Biochemist: Let's start with the two sequences, numbered sequentially along each chain, not by an antibody scheme. The target is a DUF433-containing protein from Bacteria: MQFEDYFYFFEDEIRLKGHRIWIDDVVNYYHQGYSPEQIASEFPGLKLEVLYATIAYYLHNQAQIDAYITQLKAWRERQYQTARTNSMMHRLRERVQRSP
The binder is a nanobody, and this is our first baseline: QVQLVETGGGSVQAGDSLTLSCAASERISSLFSMGWYRQVPGKEREPVAALNINIDITNYADSVEGRFTISRDNAKNTMYLRMSSLKPEDTAVYYCAAKPGPSRSPENRYWGQGTQVTVSS
What does the site look like?

Structural biologist: It mixes acid and grease. Target Glu11, Asp12, Glu13 and Asp24 supply negative charge, while target Phe9, Ile14, Tyr68, Leu72 and Trp75 offer greasy or aromatic surface. In the starting model, binder Phe32 in CDR1 lies against target Asp12, Tyr68, Gln71, Leu72 and Trp75. CDR2 covers target Phe9, Gln64 and Ile65. In CDR3, Pro102 meets target Leu72 and Trp75, Arg104 pairs with target Asp24, and Arg109 pairs with target Glu11. Every structure and outcome here is computed; nothing has been tested at the bench.

Biochemist: Step 1 makes two edits, F32N in CDR1 and P100L in CDR3. True or false: together they would boost the binder's affinity for the target.

Structural biologist: False; predicted affinity goes down. Phe32 spans five target residues, whereas Asn32 keeps only Asp12 and adds a hydrogen bond to Gln71. Position 100 merely grazes target Trp75 before and has no steady contact after. A small polar side chain probably fills the greasy patch poorly. The baseline stays.

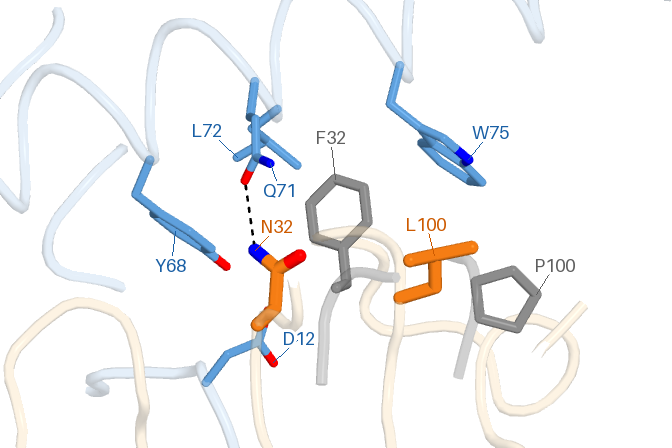
F32N and P100L, with the old side chains in gray, the new ones in orange and target Asp12, Tyr68, Gln71, Leu72 and Trp75 in blue. The close-ups each come from a single predicted structure, whose polar contacts are dashed; only those that persist from model to model count as bonds in the text.

Biochemist: Step 2 tries F32N again, now with R104I in CDR3. Does binding survive intact?

Structural biologist: No, it is predicted to weaken badly. The model can't settle where this variant sits, so it has no new contacts to read. Before the edits, Arg104 lies against target Glu13 and Trp22 and forms a salt bridge with Asp24, despite having target Arg76 nearby. A greasy isoleucine is likely a poor match for those acids, though Phe32 is lost too. The baseline stays.

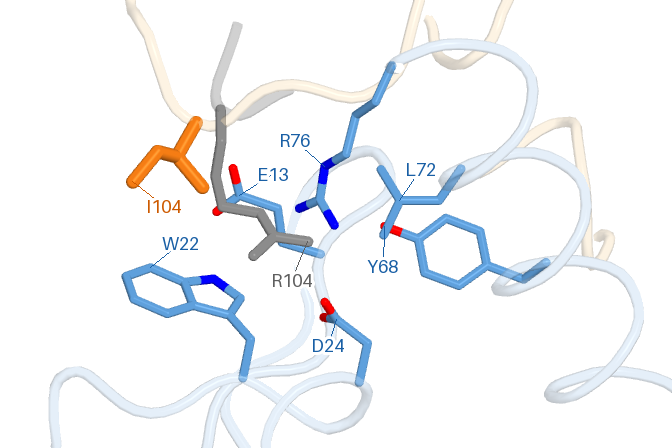
The R104I edit, shown with target Glu13, Trp22, Asp24, Tyr68, Leu72 and Arg76.

Biochemist: Step 3 pairs N59I in CDR2 with R109Y in CDR3. Would swapping the baseline for this variant improve our hit?

Structural biologist: No, the prediction is a setback. Ile59 still rests against target Phe9, as Asn59 does. Tyr109 touches target Glu11 and hydrogen-bonds to it, but the salt bridge from Arg109 is gone. Tyr37's hydrogen bond to Glu11 and Arg104's backbone hydrogen bond to Glu13 vanish as well. Losing a positive charge opposite an acid may be the cost. The baseline stays.

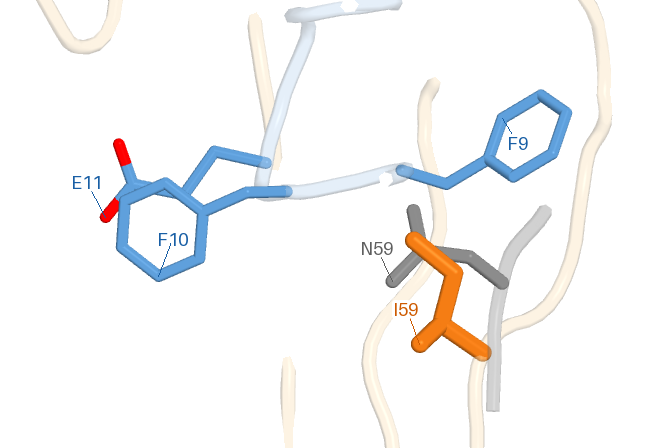
The N59I edit, shown with target Phe9, Phe10 and Glu11.

Biochemist: Step 4 is F32Y in CDR1 with E107D in CDR3. Tag it: better, worse or tie?

Structural biologist: Worse, by a wide margin in the prediction. No trustworthy placement emerges. Phe32 had its five-residue patch and Glu107 lay against target Trp75. Both edits are small, and the contacts don't explain so large a drop. The baseline stays.

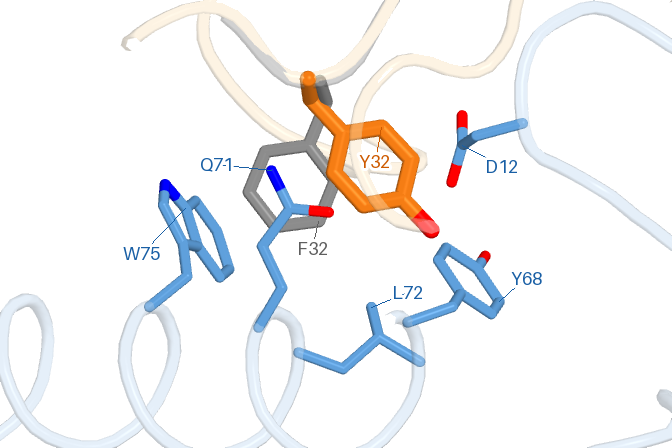
The F32Y edit, laid onto the earlier design's pose, with target Asp12, Tyr68, Gln71, Leu72 and Trp75.

Biochemist: Step 5 combines S33R in CDR1 with P102Q in CDR3. True or false: it would boost affinity.

Structural biologist: False; predicted affinity falls sharply, and again the model finds no reliable pose. Ser33 sits against target Glu11, and Pro102 against target Leu72 and Trp75. Arginine may be too bulky at 33, or glutamine too polar at 102; the pair can't tell us which. The baseline stays.

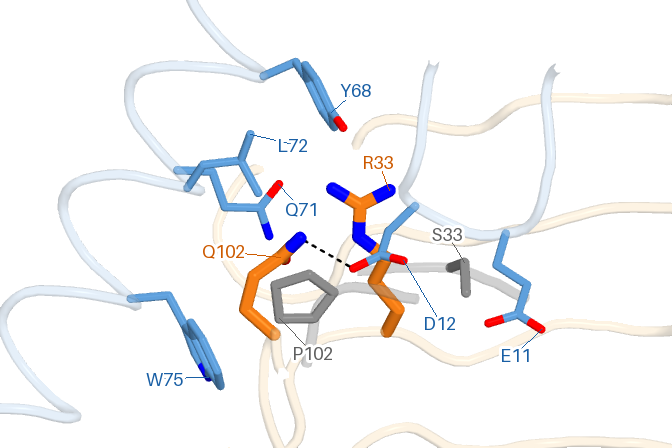
P102Q and S33R, shown with target Glu11, Asp12, Tyr68, Gln71, Leu72 and Trp75.

Biochemist: Step 6 edits CDR2 twice: I57H and N59D. Does binding survive intact?

Structural biologist: Yes, and it is predicted to improve. Ile57 has no steady target contact, while His57 lies against target Phe9. Asp59 only grazes that phenylalanine, where Asn59 had rested on it. Elsewhere, Asn52's side chain gains a hydrogen bond to the backbone of target Glu11, Arg104 adds a salt bridge with Glu13, and Tyr37 loses its bond to Glu11. Histidine's aromatic ring plausibly suits Phe9, but the edits came together. This variant becomes the baseline.

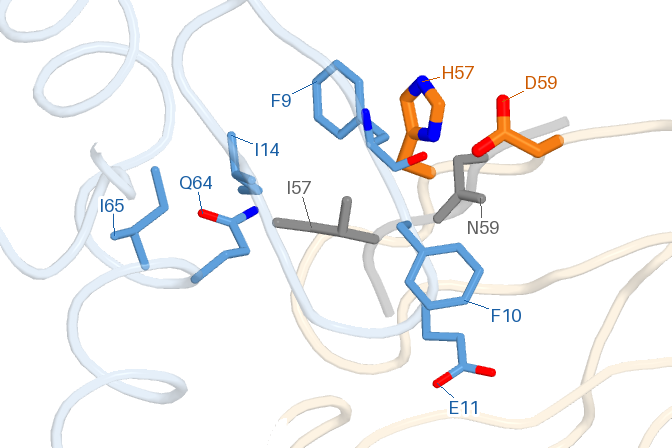
I57H and N59D, shown with target Phe9, Phe10, Glu11, Ile14, Gln64 and Ile65.

Biochemist: On that new baseline, step 7 makes R104M and R109E, both in CDR3. Would swapping it in improve our hit?

Structural biologist: No, a predicted setback. Met104 just brushes target Glu13, giving up Trp22 and the salt bridges with Glu13 and Asp24. Glu109 has no steady contact, where Arg109 had paired with target Glu11. Lys99 does pick up a salt bridge with Glu11. Placing a negative charge at 109, near an acid, is a likely problem. The baseline stays.

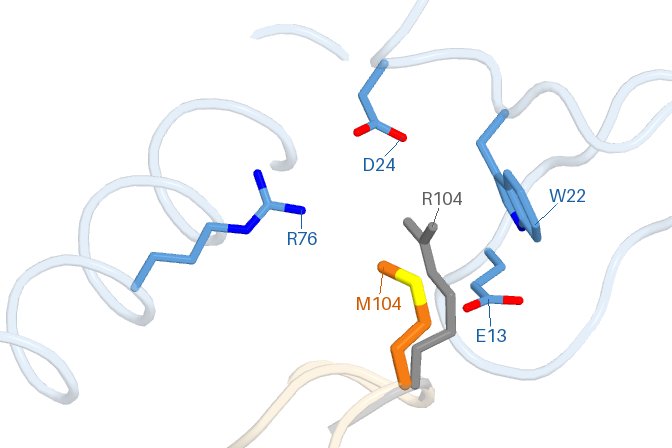
The R104M edit, shown with target Glu13, Trp22, Asp24 and Arg76.

Biochemist: Step 8 returns to CDR2 with N54F and H57R. Better, worse or tie?

Structural biologist: Tie, as predicted. Asn54 touches target Tyr68 and hydrogen-bonds to Gln71; Phe54 swaps that bond for broader contact with Ala67, Tyr68 and Gln71. Arg57 still covers target Phe9. Ser103 gains a hydrogen bond to Glu13, but Leu31's backbone bond to Gln71 and Asn52's contacts with Asp12 disappear. Gains and losses may simply cancel. The baseline stays.

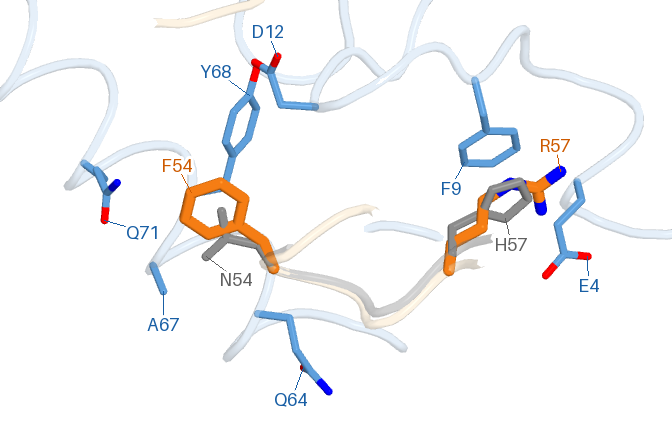
N54F and H57R, shown with target Glu4, Phe9, Asp12, Gln64, Ala67, Tyr68 and Gln71.

Biochemist: Step 9 edits CDR3 at P100V and R104N. True or false: affinity goes up.

Structural biologist: False; predicted affinity stays level. Val100 grazes target Trp75 just as Pro100 does. Asn104 has no steady contact, so Arg104's links to target Glu13, Trp22 and Asp24 are all lost. The contacts don't explain why that costs nothing here. The baseline stays.

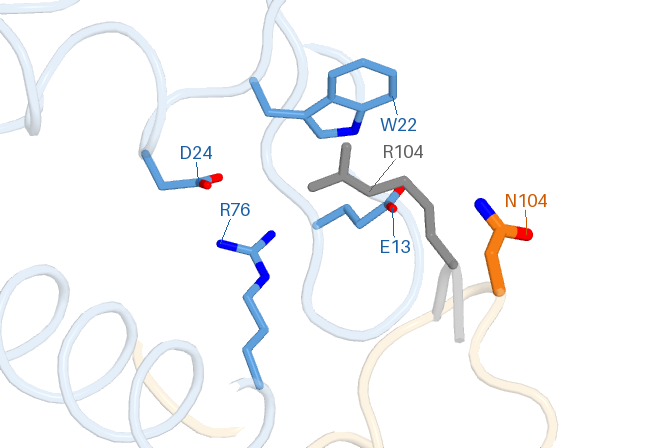
The R104N edit, shown with target Glu13, Trp22, Asp24 and Arg76.

Biochemist: Step 10 has F32W in CDR1 and I55L in CDR2. Does binding survive?

Structural biologist: No, it is predicted to weaken greatly. Trp32 touches the same five target residues as Phe32. Leu55 keeps target Ile14 and Gln64 but drops Phe9. The backbone hydrogen bonds from Ser30 and Leu31 to target Gln71 go, as does Glu107's bond to Trp75. Perhaps tryptophan's extra size disturbs the fit around it. The baseline stays.

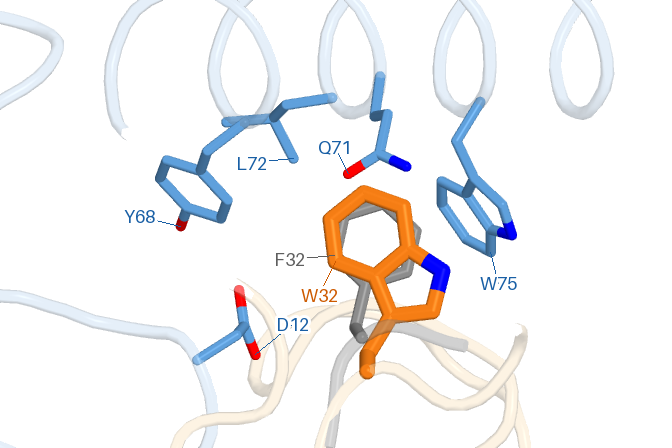
The F32W edit, shown with target Asp12, Tyr68, Gln71, Leu72 and Trp75.

Biochemist: Step 11 is S29T in CDR1 plus P102A in CDR3. Would swapping it in improve our hit?

Structural biologist: No, a large predicted setback. Residue 29 grazes target Gln71 either way. Ala102 holds on to target Trp75 but loses Leu72, perhaps because it is smaller. Tyr37 and Lys99 gain links to target Glu11, and Ser103 gains one to Asp12. Against that, Leu31's backbone bond to Gln71, Ser103's contact with Phe10 and Arg104's salt bridge with Glu13 are lost. The contacts don't fully account for the size of the drop. The baseline stays.

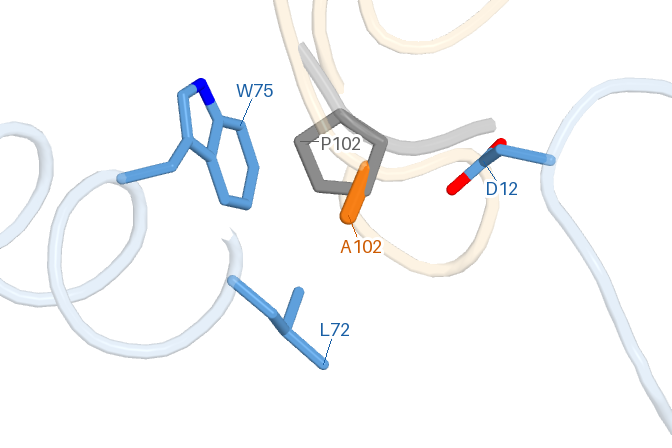
The P102A edit, shown with target Asp12, Leu72 and Trp75.

Biochemist: Step 12 puts N52T and I55N into CDR2. Better, worse or tie?

Structural biologist: Worse, and predicted to be far worse. The whole pose shifts. Asn52's side chain had hydrogen-bonded to the backbone of target Glu11 and Asp12; Thr52 only skims Glu11. Ile55 had covered target Phe9, Ile14 and Gln64, and Asn55 has no steady contact. New contacts from Ser33 and Ala50 to Glu11 don't rescue it. A polar residue is probably a weak substitute for isoleucine on that greasy surface. The baseline stays.

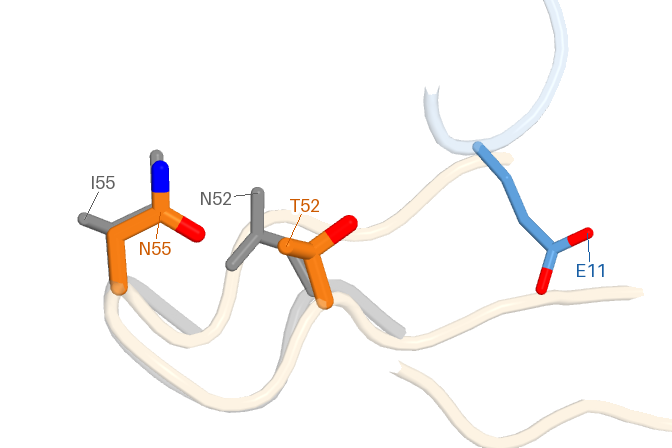
N52T and I55N, with the old binder laid onto the new pose, and target Glu11.

Biochemist: Step 13 makes K99L and P100R in CDR3. True or false: affinity goes up.

Structural biologist: True, predicted affinity goes up. Lys99 grazes target Glu11, whereas Leu99 rests firmly against it. Arg100 only skims target Trp75 and Arg78. Tyr37 regains a hydrogen bond to Glu11, Ala50 touches Glu11 and Pro47 reaches Phe10; Leu31's backbone bond to Gln71 and two Ser103 contacts are lost. The fuller contact at 99 may help, but the edits aren't separated. This is the new baseline.

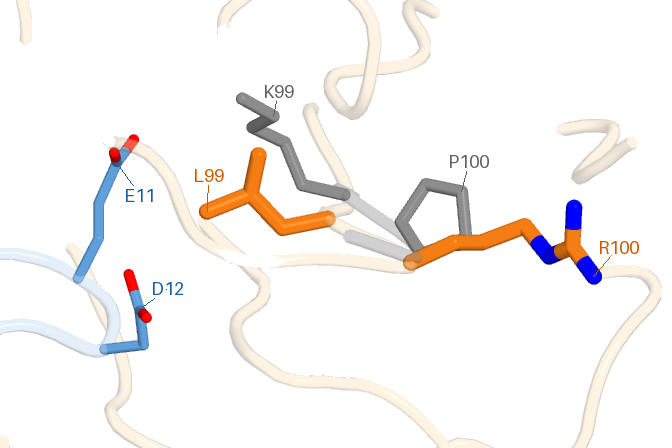
K99L and P100R, shown with target Glu11 and Asp12.

Biochemist: From there, step 14 introduces two glycines, L51G in CDR2 and E107G in CDR3. Does binding survive intact?

Structural biologist: Yes, and it is predicted to improve. Residue 51 grazes target Glu11 before and after; Glu107's faint contact with target Trp75 disappears. Leu31's backbone bond to Gln71 returns, Ser33 touches Asp12, and Asn52 trades its side-chain bond to Glu11's backbone for a backbone-to-backbone one. Ile55 leaves Phe9. Removing a negative charge near an acidic target may help, though neither edit is isolated. This becomes the baseline.

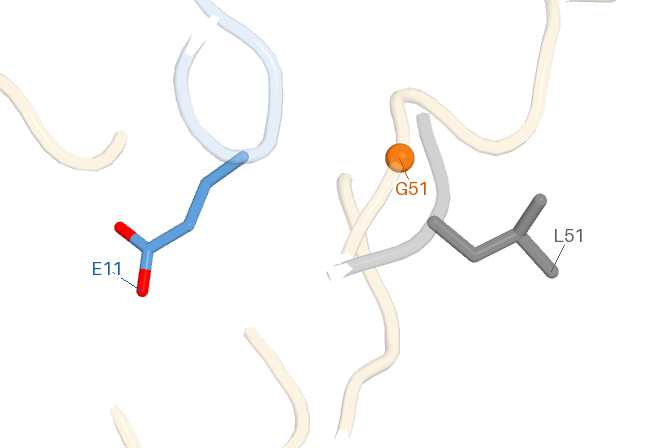
The L51G edit, shown with target Glu11.

Biochemist: On this baseline, step 15 tries P102M and R109K in CDR3. Would swapping it in improve our hit?

Structural biologist: No, a large predicted setback, with no dependable pose. Pro102 had met target Leu72 and Trp75, and Arg109 had paired with Glu11. Methionine is still greasy and lysine still positive, so the contacts don't explain the collapse; methionine's greater flexibility is one possibility. The baseline stays.

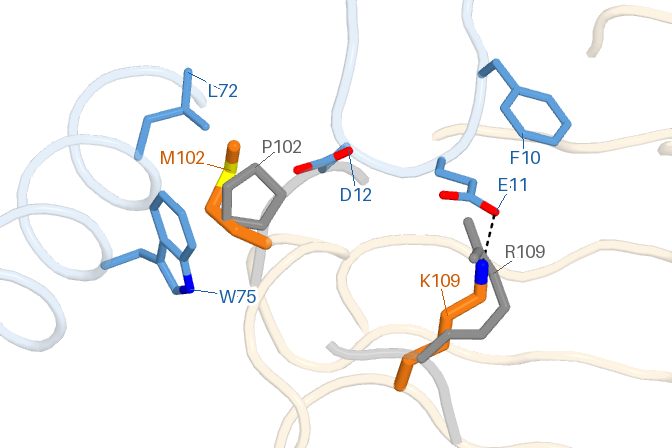
P102M and R109K, shown with target Phe10, Glu11, Asp12, Leu72 and Trp75.

Biochemist: Step 16 is L99M with R104D, again in CDR3. Better, worse or tie?

Structural biologist: Worse, by a large predicted margin, and the binder can't be placed reliably. Leu99 had covered target Glu11, and Arg104 had paired with Asp24 beside Glu13 and Trp22. Aspartate at 104 would likely be repelled by those acids. The baseline stays.

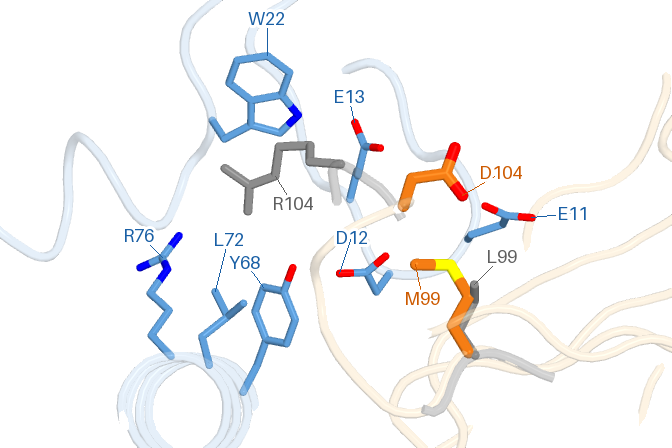
R104D and L99M, laid onto the earlier design's pose, with target Glu11, Asp12, Glu13, Trp22, Tyr68, Leu72 and Arg76.

Biochemist: Step 17 takes N54D in CDR2 and R104H in CDR3. True or false: affinity goes up.

Structural biologist: False; predicted affinity goes down. Asp54 still touches target Ala67 and Tyr68 but loses the hydrogen bond to Gln71. His104 makes a hydrogen bond to Glu13 in place of Arg104's contacts with Glu13 and Trp22 and its salt bridge with Asp24. Histidine carries positive charge less dependably than arginine, which may matter. The baseline stays.

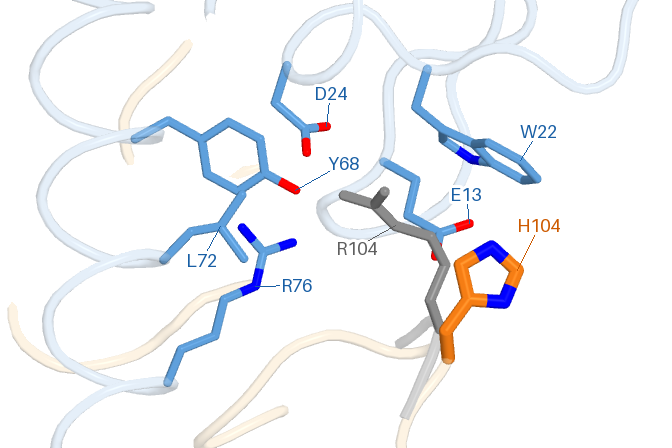
The R104H edit, shown with target Glu13, Trp22, Asp24, Tyr68, Leu72 and Arg76.

Biochemist: Step 18 brings back F32Y, this time with N108S in CDR3. Does binding survive?

Structural biologist: No, it is predicted to weaken severely, with no settled pose. Phe32 had held its five-residue patch; Asn108 had only skimmed target Trp75. F32Y has now done badly with two different partners. Its added hydroxyl may sit poorly in greasy surroundings, but neither step tests it alone. The baseline stays.

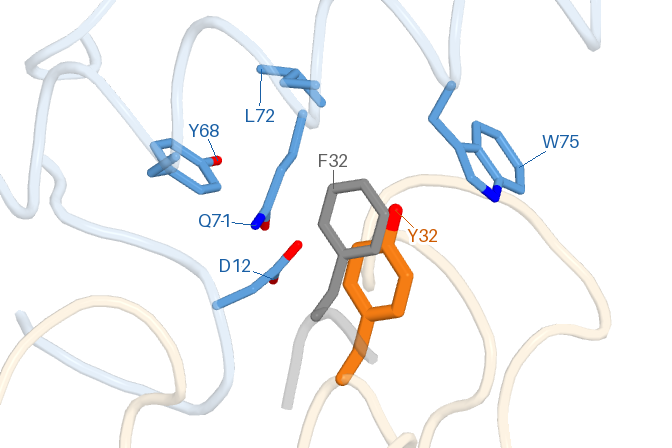
The F32Y edit, shown with target Asp12, Tyr68, Gln71, Leu72 and Trp75.

Biochemist: Step 19 is S33G in CDR1 and G51R in CDR2. Would swapping it in improve our hit?

Structural biologist: No, a predicted setback. Ser33 touches target Glu11 and Asp12; Gly33 has no steady contact, plausibly because it lacks a side chain. Arg51 grazes Glu11, no more than Gly51 does. Arg104 gains a hydrogen bond to target Tyr68, while Asn52 loses contact with it. The baseline stays.

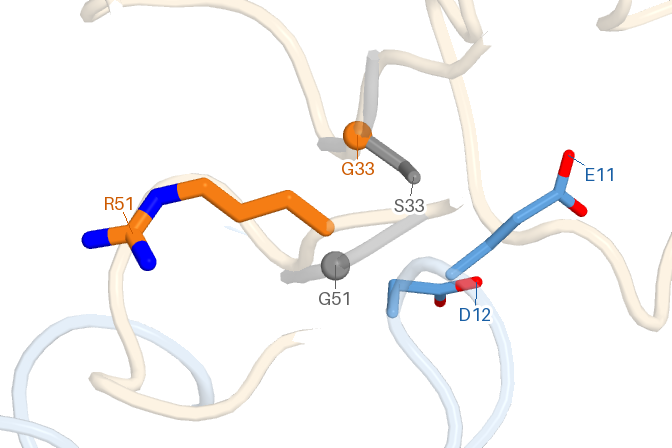
S33G and G51R, shown with target Glu11 and Asp12.

Biochemist: So where do we finish?

Structural biologist: With the step 14 design, predicted to be far better than the start. It carries L51G, I57H, N59D, K99L, P100R and E107G: QVQLVETGGGSVQAGDSLTLSCAASERISSLFSMGWYRQVPGKEREPVAAGNINIDHTDYADSVEGRFTISRDNAKNTMYLRMSSLKPEDTAVYYCAALRGPSRSPGNRYWGQGTQVTVSS

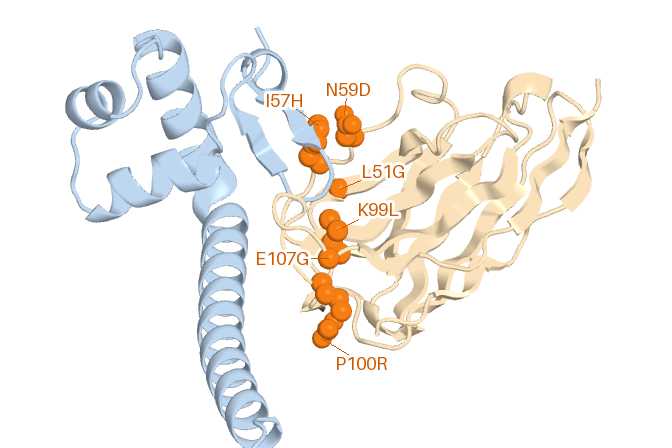
The whole final complex, with the target in pale blue, the binder in pale orange and the side chains that differ from the start as orange spheres.

Biochemist: What does this target want from a binder?

Structural biologist: The predictions favor phenylalanine at 32, against target Tyr68, Leu72 and Trp75: every step that replaces it, with asparagine, tyrosine or tryptophan, loses ground, though always alongside another edit. They also favor keeping Pro102 on Leu72 and Trp75, since glutamine, alanine and methionine all accompany large drops.

In CDR2, keep a greasy Ile55 near target Ile14 and Gln64, and Asn52 for its hydrogen bonds to the target's backbone. Position 57 should cover Phe9; histidine arrives with a gain, and arginine holds level.

Facing the acids, arginine at 109 is the safest choice opposite Glu11. Arginine also suits 104, beside Glu13 and Asp24, but less strictly: asparagine ties, while greasy residues, histidine and aspartate appear only in losing pairs. Leucine at 99 is favored against Glu11, and a small serine at 33 beats arginine or glycine in the pairs tried.

Avoid adding negative charge at 104 or 109, or putting polar side chains on the greasy patches. Since every step paired two edits, treat these as leanings, best checked one change at a time.